User: The target is an HMA domain-containing protein from a Bacteroidota bacterium: MKNKIIIIALLFSGFTSAFTNKSFASVIGGKEKAVIQTSAMCGECQEKIEGAVKILDGIKSVDLNLDNKKLTVVFNPTLISLAQIKTAISAVGYDADEVKANGEAYNNLPKCCKKDGHE

The starting binder is this nanobody: QVQLQESGGGLVQAGGSLRLSCAASGIKLEDSFMAWYRQTPGKQRERIAIIGPGGLALYVDSVKGRFTISRDDAKNTMYLQMNSLIPEDTAVYYCNLIDFGGPGIGNFWGRGTQVTVSS

Structure prediction before any mutation:
């Protein structure tokens, strides 16, 4: 009887309120940290990605590691969402996890920021 | 030569509306973030709204729900619709453009337009 029904009946009555409140309170009350896989290739890529994210309201810190192309971002989730951060990276021509680079922005990047001119 | 020209400022009664425009020349908006700043005498200039390529828009709390930033890339123009104006909105409003296309990052400013909200 350690089945799904017991978990659903007991945990969901308590956690239905907690699910809404915990998610909302955790998001409101704190800083959130995320790691985003980018398509950065060079120091200018780092400058553009960090610049585009840093200018957004609610960003506390950004740090792109060029060795693995991962951007670590600390942000206030009541001011900005992870999806909005990824959109900003895409908007300046770089991939951000599953969010693909905006094609026009990518095309307008310097040659050194492109993979051998391939799209 | 990059130029940003604000228009649409003026005197308005409290509760009224104004629409500011920022026309850009010498640069295309489509790869740029654009923002509205405002400054009252004796205070630091503050950013009140920012819009990215693709339409990501963020606002400070004091204007949220009252002001709407938008862009028309075909007309190379950004807008600020200001509704439910209060005397505290009295300021010089500045257009800002941050260009991520091509080499480096460009940062350009307009001359500003005065908005005066009478009580």
């Amino acid at each position: 009887m350690k089945n799904k029904i017991i978990i659903i009946a007991l945990l969901f009555s308590g956690f239905t309120s907690a699910f809404t409140n915990k998610s909302f309170a955790s998001v409101i009350g704190g800083k959130e940290k995320a790691v985003i896989q980018t398509s950065a290739m060079c120091g200018e890529c780092q400058e553009k990605i960090e610049g585009a994210v840093k200018i957004l309201d609610g960003i506390k810190s950004v740090d792109l590691n060029l060795d693995n192309k991962k951007l670590t971002v600390v942000f206030n989730p009541t001011l900005i969402s992870l999806a909005q951060i990824k959109t900003a990276i895409s908007a300046v021509g770089y991939d951000a996890d599953e969010v693909k680079a905006n094609g026009e922005a990518y095309n307008n990047l310097p040659k050194c920021c492109k993979k051998d001119g391939h799209e | 030569q990059v130029q940003l020209q604000e228009s649409g400022g003026g005197l308005v009664q409290a509760g009224g509306s104004l629409r500011l425009s920022c026309a850009a020349s010498g640069i295309k908006l489509e790869d740029s973030f654009m923002a509205w700043y405002r400054q009252t005498p004796g205070k630091q200039r503050e950013r009140i709204a920012i819009i990215g390529p693709g339409g990501l828009a963020l606002y400070v709390d004091s204007v949220k729900g009252r002001f709407t930033i938008s862009r028309d890339d075909a007309k190379n123009t950004m807008y600020l619709q200001m509704n439910s104006l209060i005397p505290e909105d009295t300021a010089v409003y500045y257009c800002n453009l941050i260009d991520f296309g091509g080499p480096g990052i460009g940062n350009f400013w307009g001359r500003g337009t005065q908005v005066t909200v009478s009580s």

How does it sit on the target?

Advisor: It lies mostly against helices. Numbering each chain sequentially, without an antibody scheme, binder Phe33 and Phe100 cover a nonpolar patch that includes target Ala52, Ile55, Ala88 and Val92. The CDR3 backbone hydrogen-bonds to target Glu44, Lys48 and Asn108, and framework Arg47 forms a salt bridge with target Asp57. All structures and outcomes here are computed, and none has been measured.

User: Consider Gly102 to Ile with Ile105 to Arg in CDR3. Does that raise, lower or preserve binding?

Advisor: It lowers predicted binding sharply. Originally, Gly102 bonds through its backbone to target Lys48 and Asn108, and Ile105 rests against that lysine. The mutant has no reliable pose, so crowding and charge repulsion are only possible explanations.

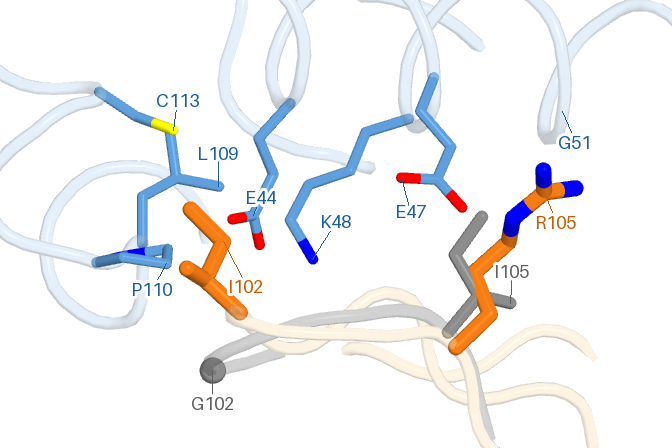
Gly102 to Ile and Ile105 to Arg overlaid on the earlier pose, with old side chains gray, new ones orange and target residues, including Glu44 and Lys48, blue. Throughout, dashed lines are the polar contacts of just the one model drawn; only those that persist from model to model count as bonds in the text.

User: Is Leu56 to Lys in CDR2, with Phe100 to Tyr, Gly102 to Arg and Ile105 to Lys, a gain or a loss?

Advisor: A large predicted loss. In the baseline, the best design so far, binder Leu56 touches target Gln84 and the others engage target Lys48. Added positive charge may be unwelcome there, but the mutant cannot be placed with confidence.

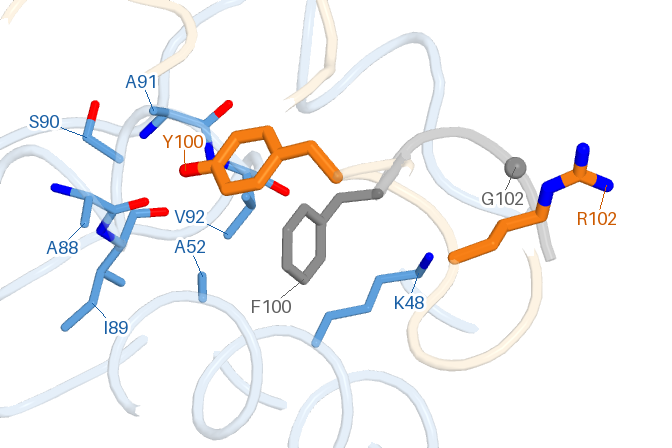
Phe100 to Tyr and Gly102 to Arg overlaid on the earlier pose, near target Lys48 and Val92.

User: What happens to affinity with Pro53 to Val and Leu58 to Trp in CDR2?

Advisor: Predicted affinity falls steeply. Val53 keeps proline's contact with target Ala91, and Trp58 extends beyond target Leu56 to Gln84 and Ala88, while binder Ile105 leaves target Lys48. These contacts do not readily explain so large a drop.

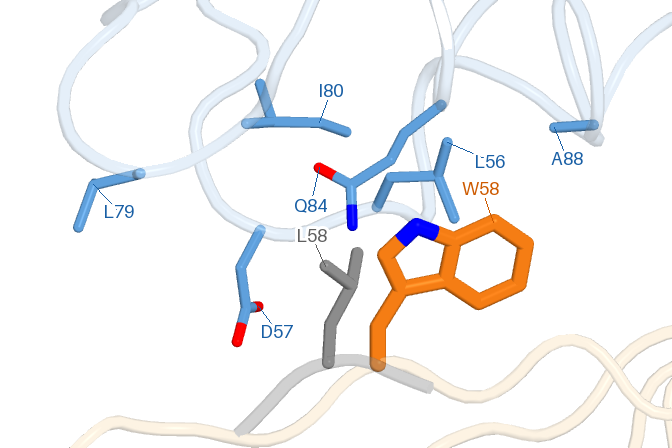
Leu58 to Trp beside target Leu56, Gln84 and Ala88.

User: What consequence do Phe100 to Trp and Gly102 to Pro have?

Advisor: Modelled binding becomes much weaker, and no dependable pose emerges. Tryptophan may be too big for phenylalanine's place by target Ala52 and Val92, and proline may distort the backbone that bonds to target Lys48 and Asn108.

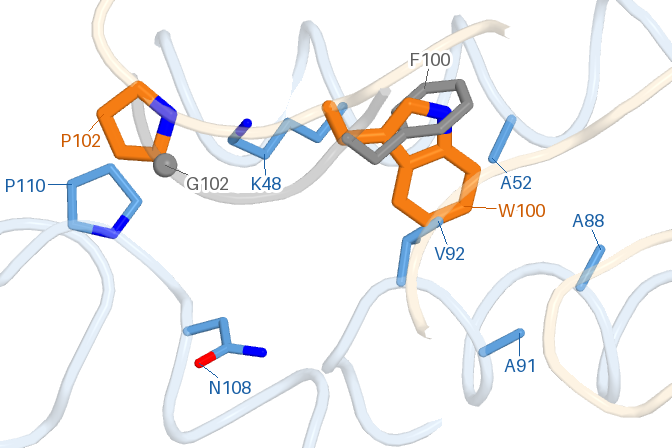
Phe100 to Trp and Gly102 to Pro overlaid on the earlier pose, near target Val92 and Asn108.

User: Consider Phe100 to Tyr with Ile105 to Leu. Is binding raised, lowered or preserved?

Advisor: Greatly lowered, in the prediction. Both original residues lean on target Lys48, and the mutant's placement is uncertain. Tyrosine's hydroxyl may suit the nonpolar patch poorly, though neither change is isolated.

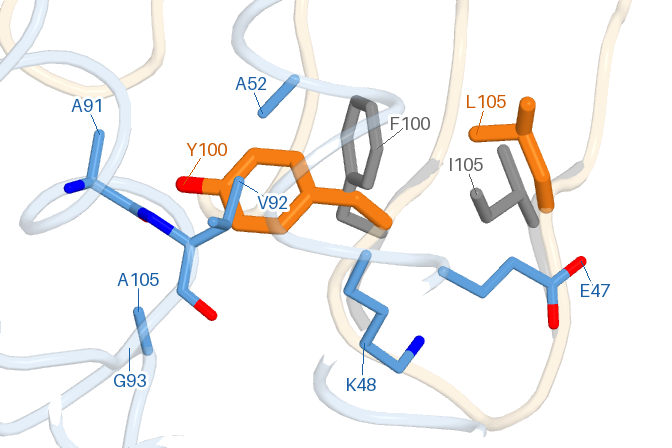
Phe100 to Tyr and Ile105 to Leu overlaid on the earlier pose, near target Lys48 and Val92.

User: Is Glu30 to Arg in CDR1, with Ile98 to Val in CDR3, a gain or a loss?

Advisor: A predicted gain, and both changes enter the baseline. Glu30 sits near the like charge of target Glu104, whereas Arg30 lies against it and forms a salt bridge. Val98 retains contact with target Ile55, although binder Phe100 loses it and Phe33 loses target Val92. Turning repulsion into attraction is a plausible reason, but the changes come together.

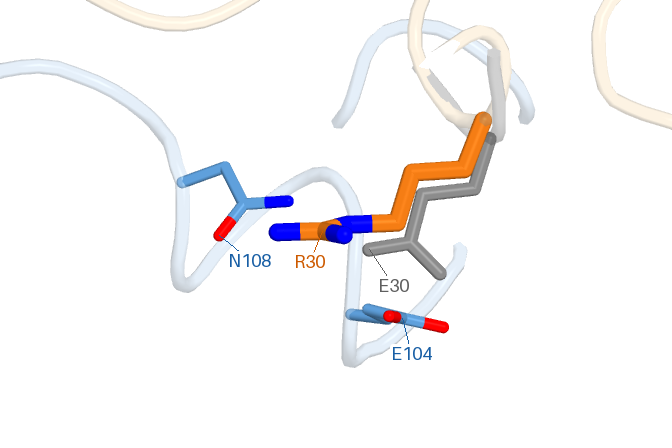
Glu30 to Arg beside target Glu104 and Asn108.

User: What happens to affinity with Ile50 to Leu and Gly52 to Leu in CDR2?

Advisor: Computed affinity rises, and both are carried forward. Leu50 still meets target Ile55, while Leu52 reaches target Ala88 where glycine has no steady contact. Binder Phe33, Arg47 and Leu56 also pick up target Val92, Ile55 and Thr87, respectively, though binder Leu58 leaves target Asp57. The pair probably fills the nonpolar interface more fully.

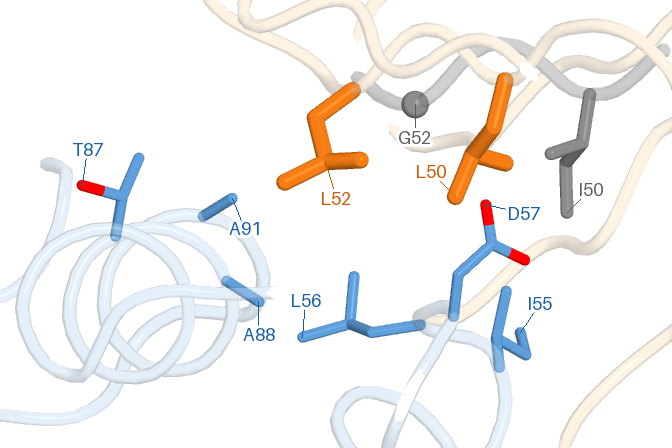
Ile50 to Leu and Gly52 to Leu beside target Ile55 and Ala88.

User: What follows from binder Leu56 to Gln, Phe100 to Leu, Gly101 to Lys and Pro103 to Leu?

Advisor: Predicted binding becomes far weaker. In the baseline, Leu56 meets target Gln84 and Thr87, Phe100 fills the central patch, and Gly101 and Pro103 only graze the target. Losing the ring may matter, but there is no trustworthy pose to show it.

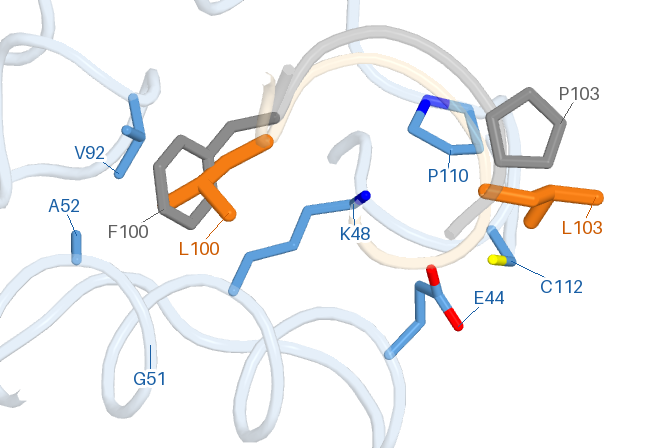
Phe100 to Leu and Pro103 to Leu near target Glu44, Lys48 and Val92.

User: Do Asp31 to Glu in CDR1 and Gly102 to Ala raise, lower or preserve binding?

Advisor: They lower predicted binding. Glu31 keeps aspartate's hydrogen bond to target Asn108 but brings negative charge near target Glu104. Ala102 loses glycine's backbone bonds to target Lys48 and Asn108. Either effect could contribute.

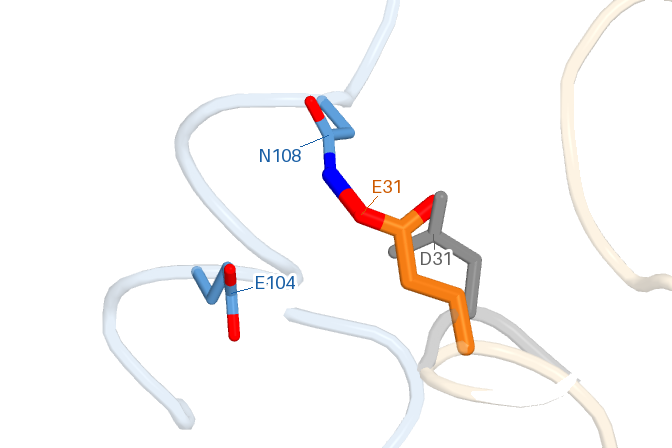
Asp31 to Glu beside target Glu104 and Asn108.

User: Is Leu58 to Phe with Ile105 to Thr a gain or a loss?

Advisor: A modelled loss. Leu58 touches target Ile80, and Phe58 adds target Leu56 and Gln84. However, the smaller, polar Thr105 lets go of target Lys48, and binder Leu50 and Phe100 lose some packing, which may outweigh the added contact.

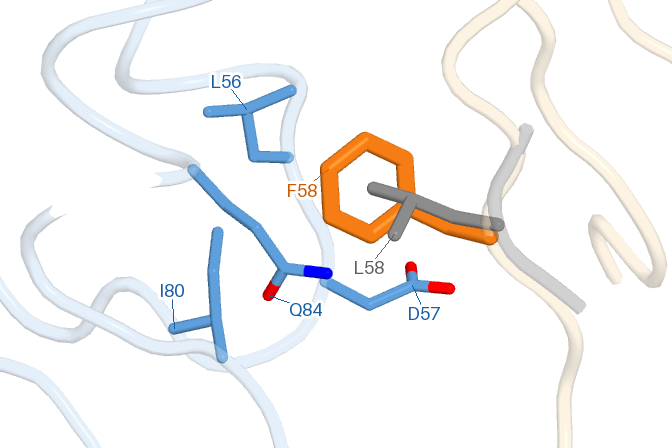
Leu58 to Phe beside target Leu56, Ile80 and Gln84.

User: What happens to affinity when Leu58 to Phe comes with Pro53 to Ala?

Advisor: Predicted affinity holds about steady, and the baseline stays. Phe58 makes the same broader contact, while Ala53 only brushes target Ala91, where proline sits closely. This hints that Thr105 is the previous mutant's liability.

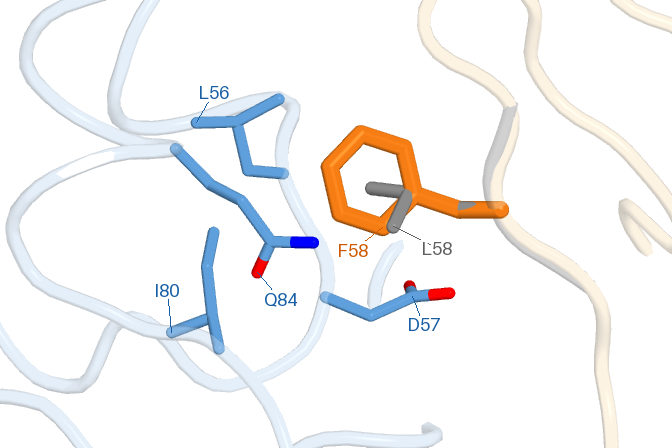
Leu58 to Phe near target Ile80 and Gln84, with the old binder overlaid on the new pose.

User: What consequence do binder Leu56 to Phe and Phe100 to His have?

Advisor: Computed binding becomes much weaker. His100 keeps the backbone bond to target Lys48 but stops packing against target Lys48, Gly51 and Ile55, and Phe56 loses target Thr87. A smaller, more polar ring probably covers the central patch less well.

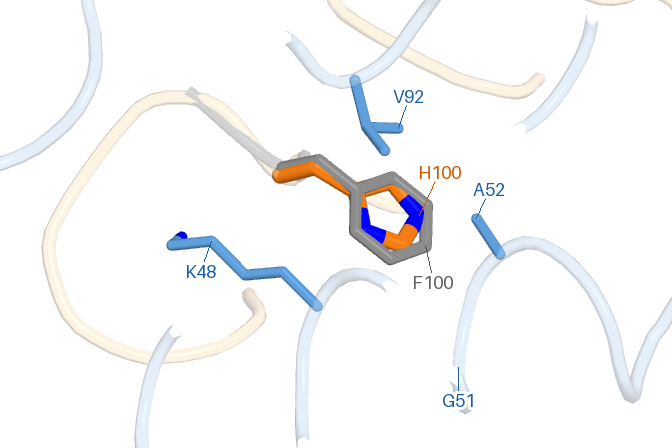
Phe100 to His near target Lys48, Ala52 and Val92, with the old binder overlaid on the new pose.

User: Consider Phe100 to Met with Ile105 to Leu. Does that raise, lower or preserve binding?

Advisor: It lowers expected binding greatly. Met100 gives up the same packing as histidine, and Leu105 slips off target Lys48. Both are hydrophobic, so shape appears to matter as well.

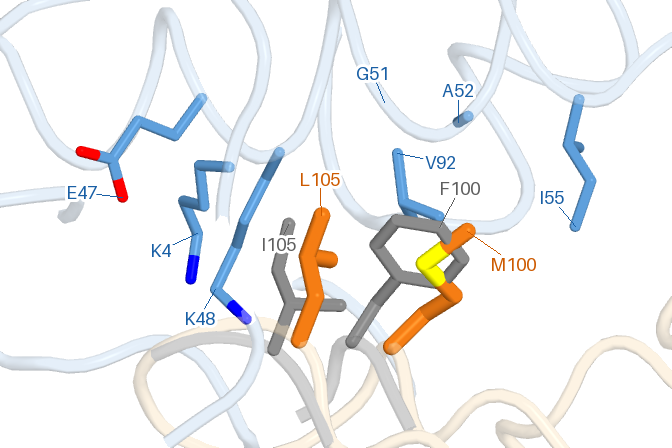
Phe100 to Met and Ile105 to Leu beside target Lys48, Gly51 and Ala52.

User: Is Phe33 to Trp in CDR1, with Phe100 to Leu, a gain or a loss?

Advisor: A heavy predicted loss. The baseline's phenylalanines share target Ala52, Ile55 and Val92. Enlarging one and shrinking the other may spoil that fit, though the mutant yields no reliable pose.

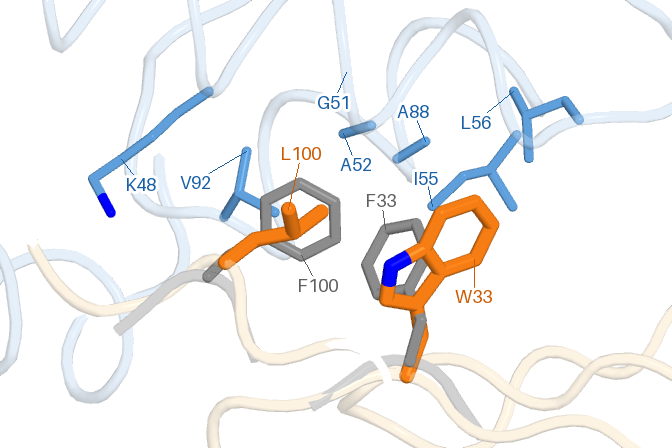
Phe33 to Trp and Phe100 to Leu overlaid on the earlier pose, near target Ile55 and Val92.

User: What happens to affinity with binder Leu56 to Asp and Gly104 to Arg?

Advisor: Modelled affinity falls sharply. Asp56 loses target Gln84 and scarcely reaches Thr87, while Arg104 in CDR3 loses glycine's backbone bonds to target Glu44 and Lys48. Lost packing and an altered loop shape are both plausible causes.

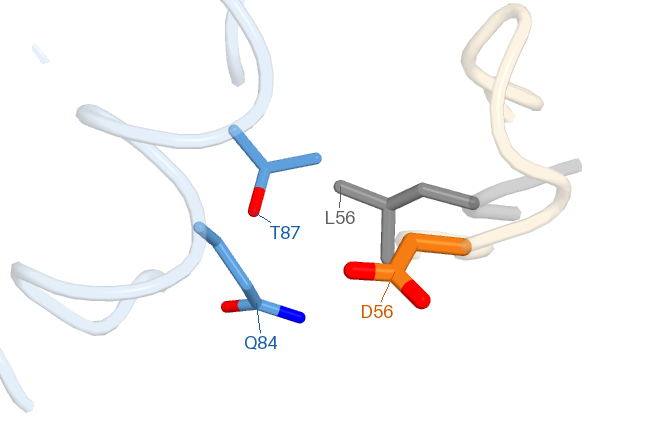
Binder Leu56 to Asp beside target Gln84 and Thr87.

User: What follows from Asp31 to Leu, Leu58 to Phe, Gly101 to Ser and Pro103 to His?

Advisor: Predicted binding becomes stronger, and all four join the baseline. Leu31 trades a hydrogen bond to target Asn108 for packing along target Glu104, Ala105 and Asn108, removing negative charge near that glutamate. His103 hydrogen-bonds to target Glu44 and rests on target Pro110, both of which proline only skims. Phe58 again broadens its contact, Ser101 stays peripheral, and Phe100 loses target Ile55. No single change can take the credit.

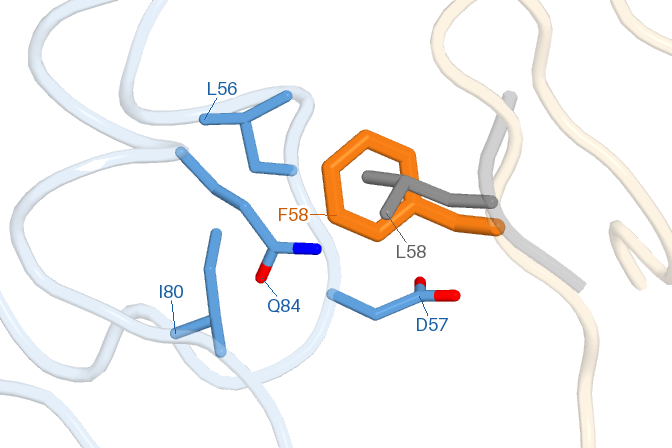
Leu58 to Phe beside target Leu56, Asp57, Ile80 and Gln84.

User: Do Arg30 to Asn and Phe100 to Asp raise, lower or preserve binding?

Advisor: They lower computed binding severely. Asn30 replaces the salt bridge to target Glu104 with a hydrogen bond. Asp100 gains a salt bridge to target Lys48 but loses all the ring's packing, suggesting that charge pairing cannot replace nonpolar coverage here.

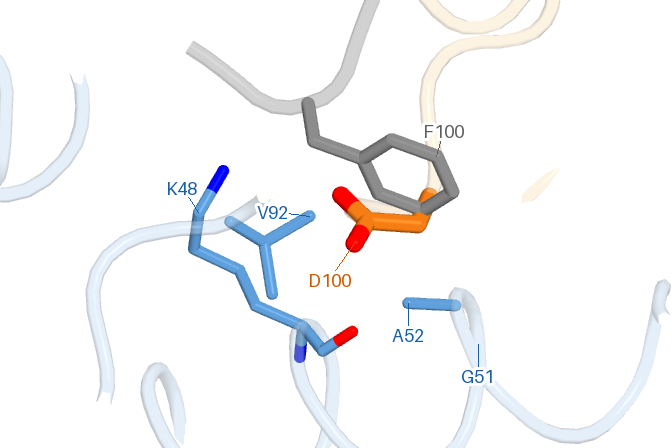
Phe100 to Asp near target Lys48 and Val92, with the old binder overlaid on the new pose.

User: Is Leu52 to Tyr with Gly102 to Arg a gain or a loss?

Advisor: A large predicted loss. Tyr52 keeps leucine's contacts, adds target Thr87 and bonds to the backbone of target Gln84. But Arg102 loses the backbone bond to target Asn108, and binder Arg47 and Leu50 stop packing against target Ile55. Either bulkier residue might displace its neighbours.

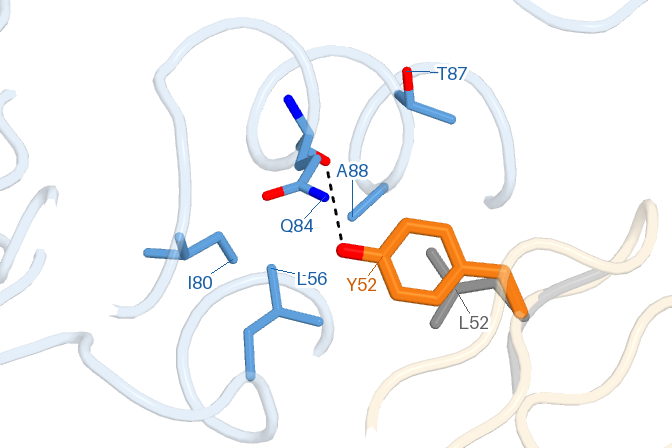
Leu52 to Tyr beside target Gln84, Thr87 and Ala88.

User: Which design is best overall?

Advisor: The last baseline, with a confident modelled interface and far better predicted binding than the start: QVQLQESGGGLVQAGGSLRLSCAASGIKLRLSFMAWYRQTPGKQRERIALILPGGLAFYVDSVKGRFTISRDDAKNTMYLQMNSLIPEDTAVYYCNLVDFSGHGIGNFWGRGTQVTVSS

It carries Arg30, Leu31, Leu50, Leu52, Phe58, Val98, Ser101 and His103.

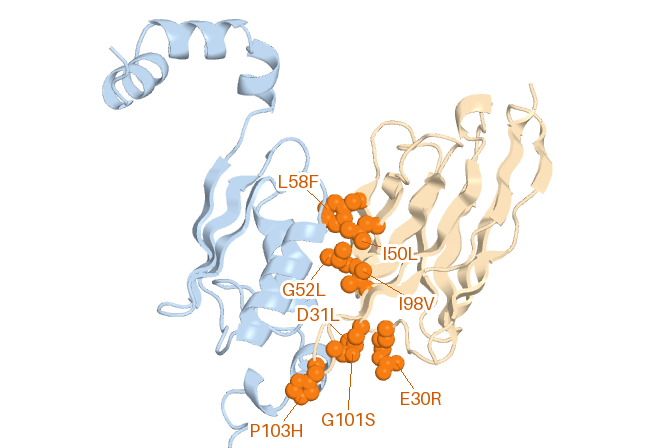
The final complex, with the target pale blue, the binder pale orange and side chains that differ from the start as orange spheres.

User: What does this target want from a binder?

Advisor: The predictions favor a closely fitted nonpolar centre. Binder Phe33 and Phe100 cover the patch around target Ala52 and Val92, while leucines at binder positions 50, 52 and 56, with Phe58, extend the packing. At the edges, they favor Arg30 and an uncharged Leu31 by target Glu104, Arg47 by target Asp57, and a hydrogen-bonding His103 by target Glu44. In CDR3, they favor glycines at 102 and 104 for backbone bonding, and Ile105 against target Lys48.

They argue against acidic side chains near target Glu104 and against replacing binder Phe100, Gly102, Gly104 or Ile105. Every mutant altering one of those four fares worse, though always alongside other changes. Extra contact from a bulkier side chain does not appear to pay when existing packing or backbone bonds are lost.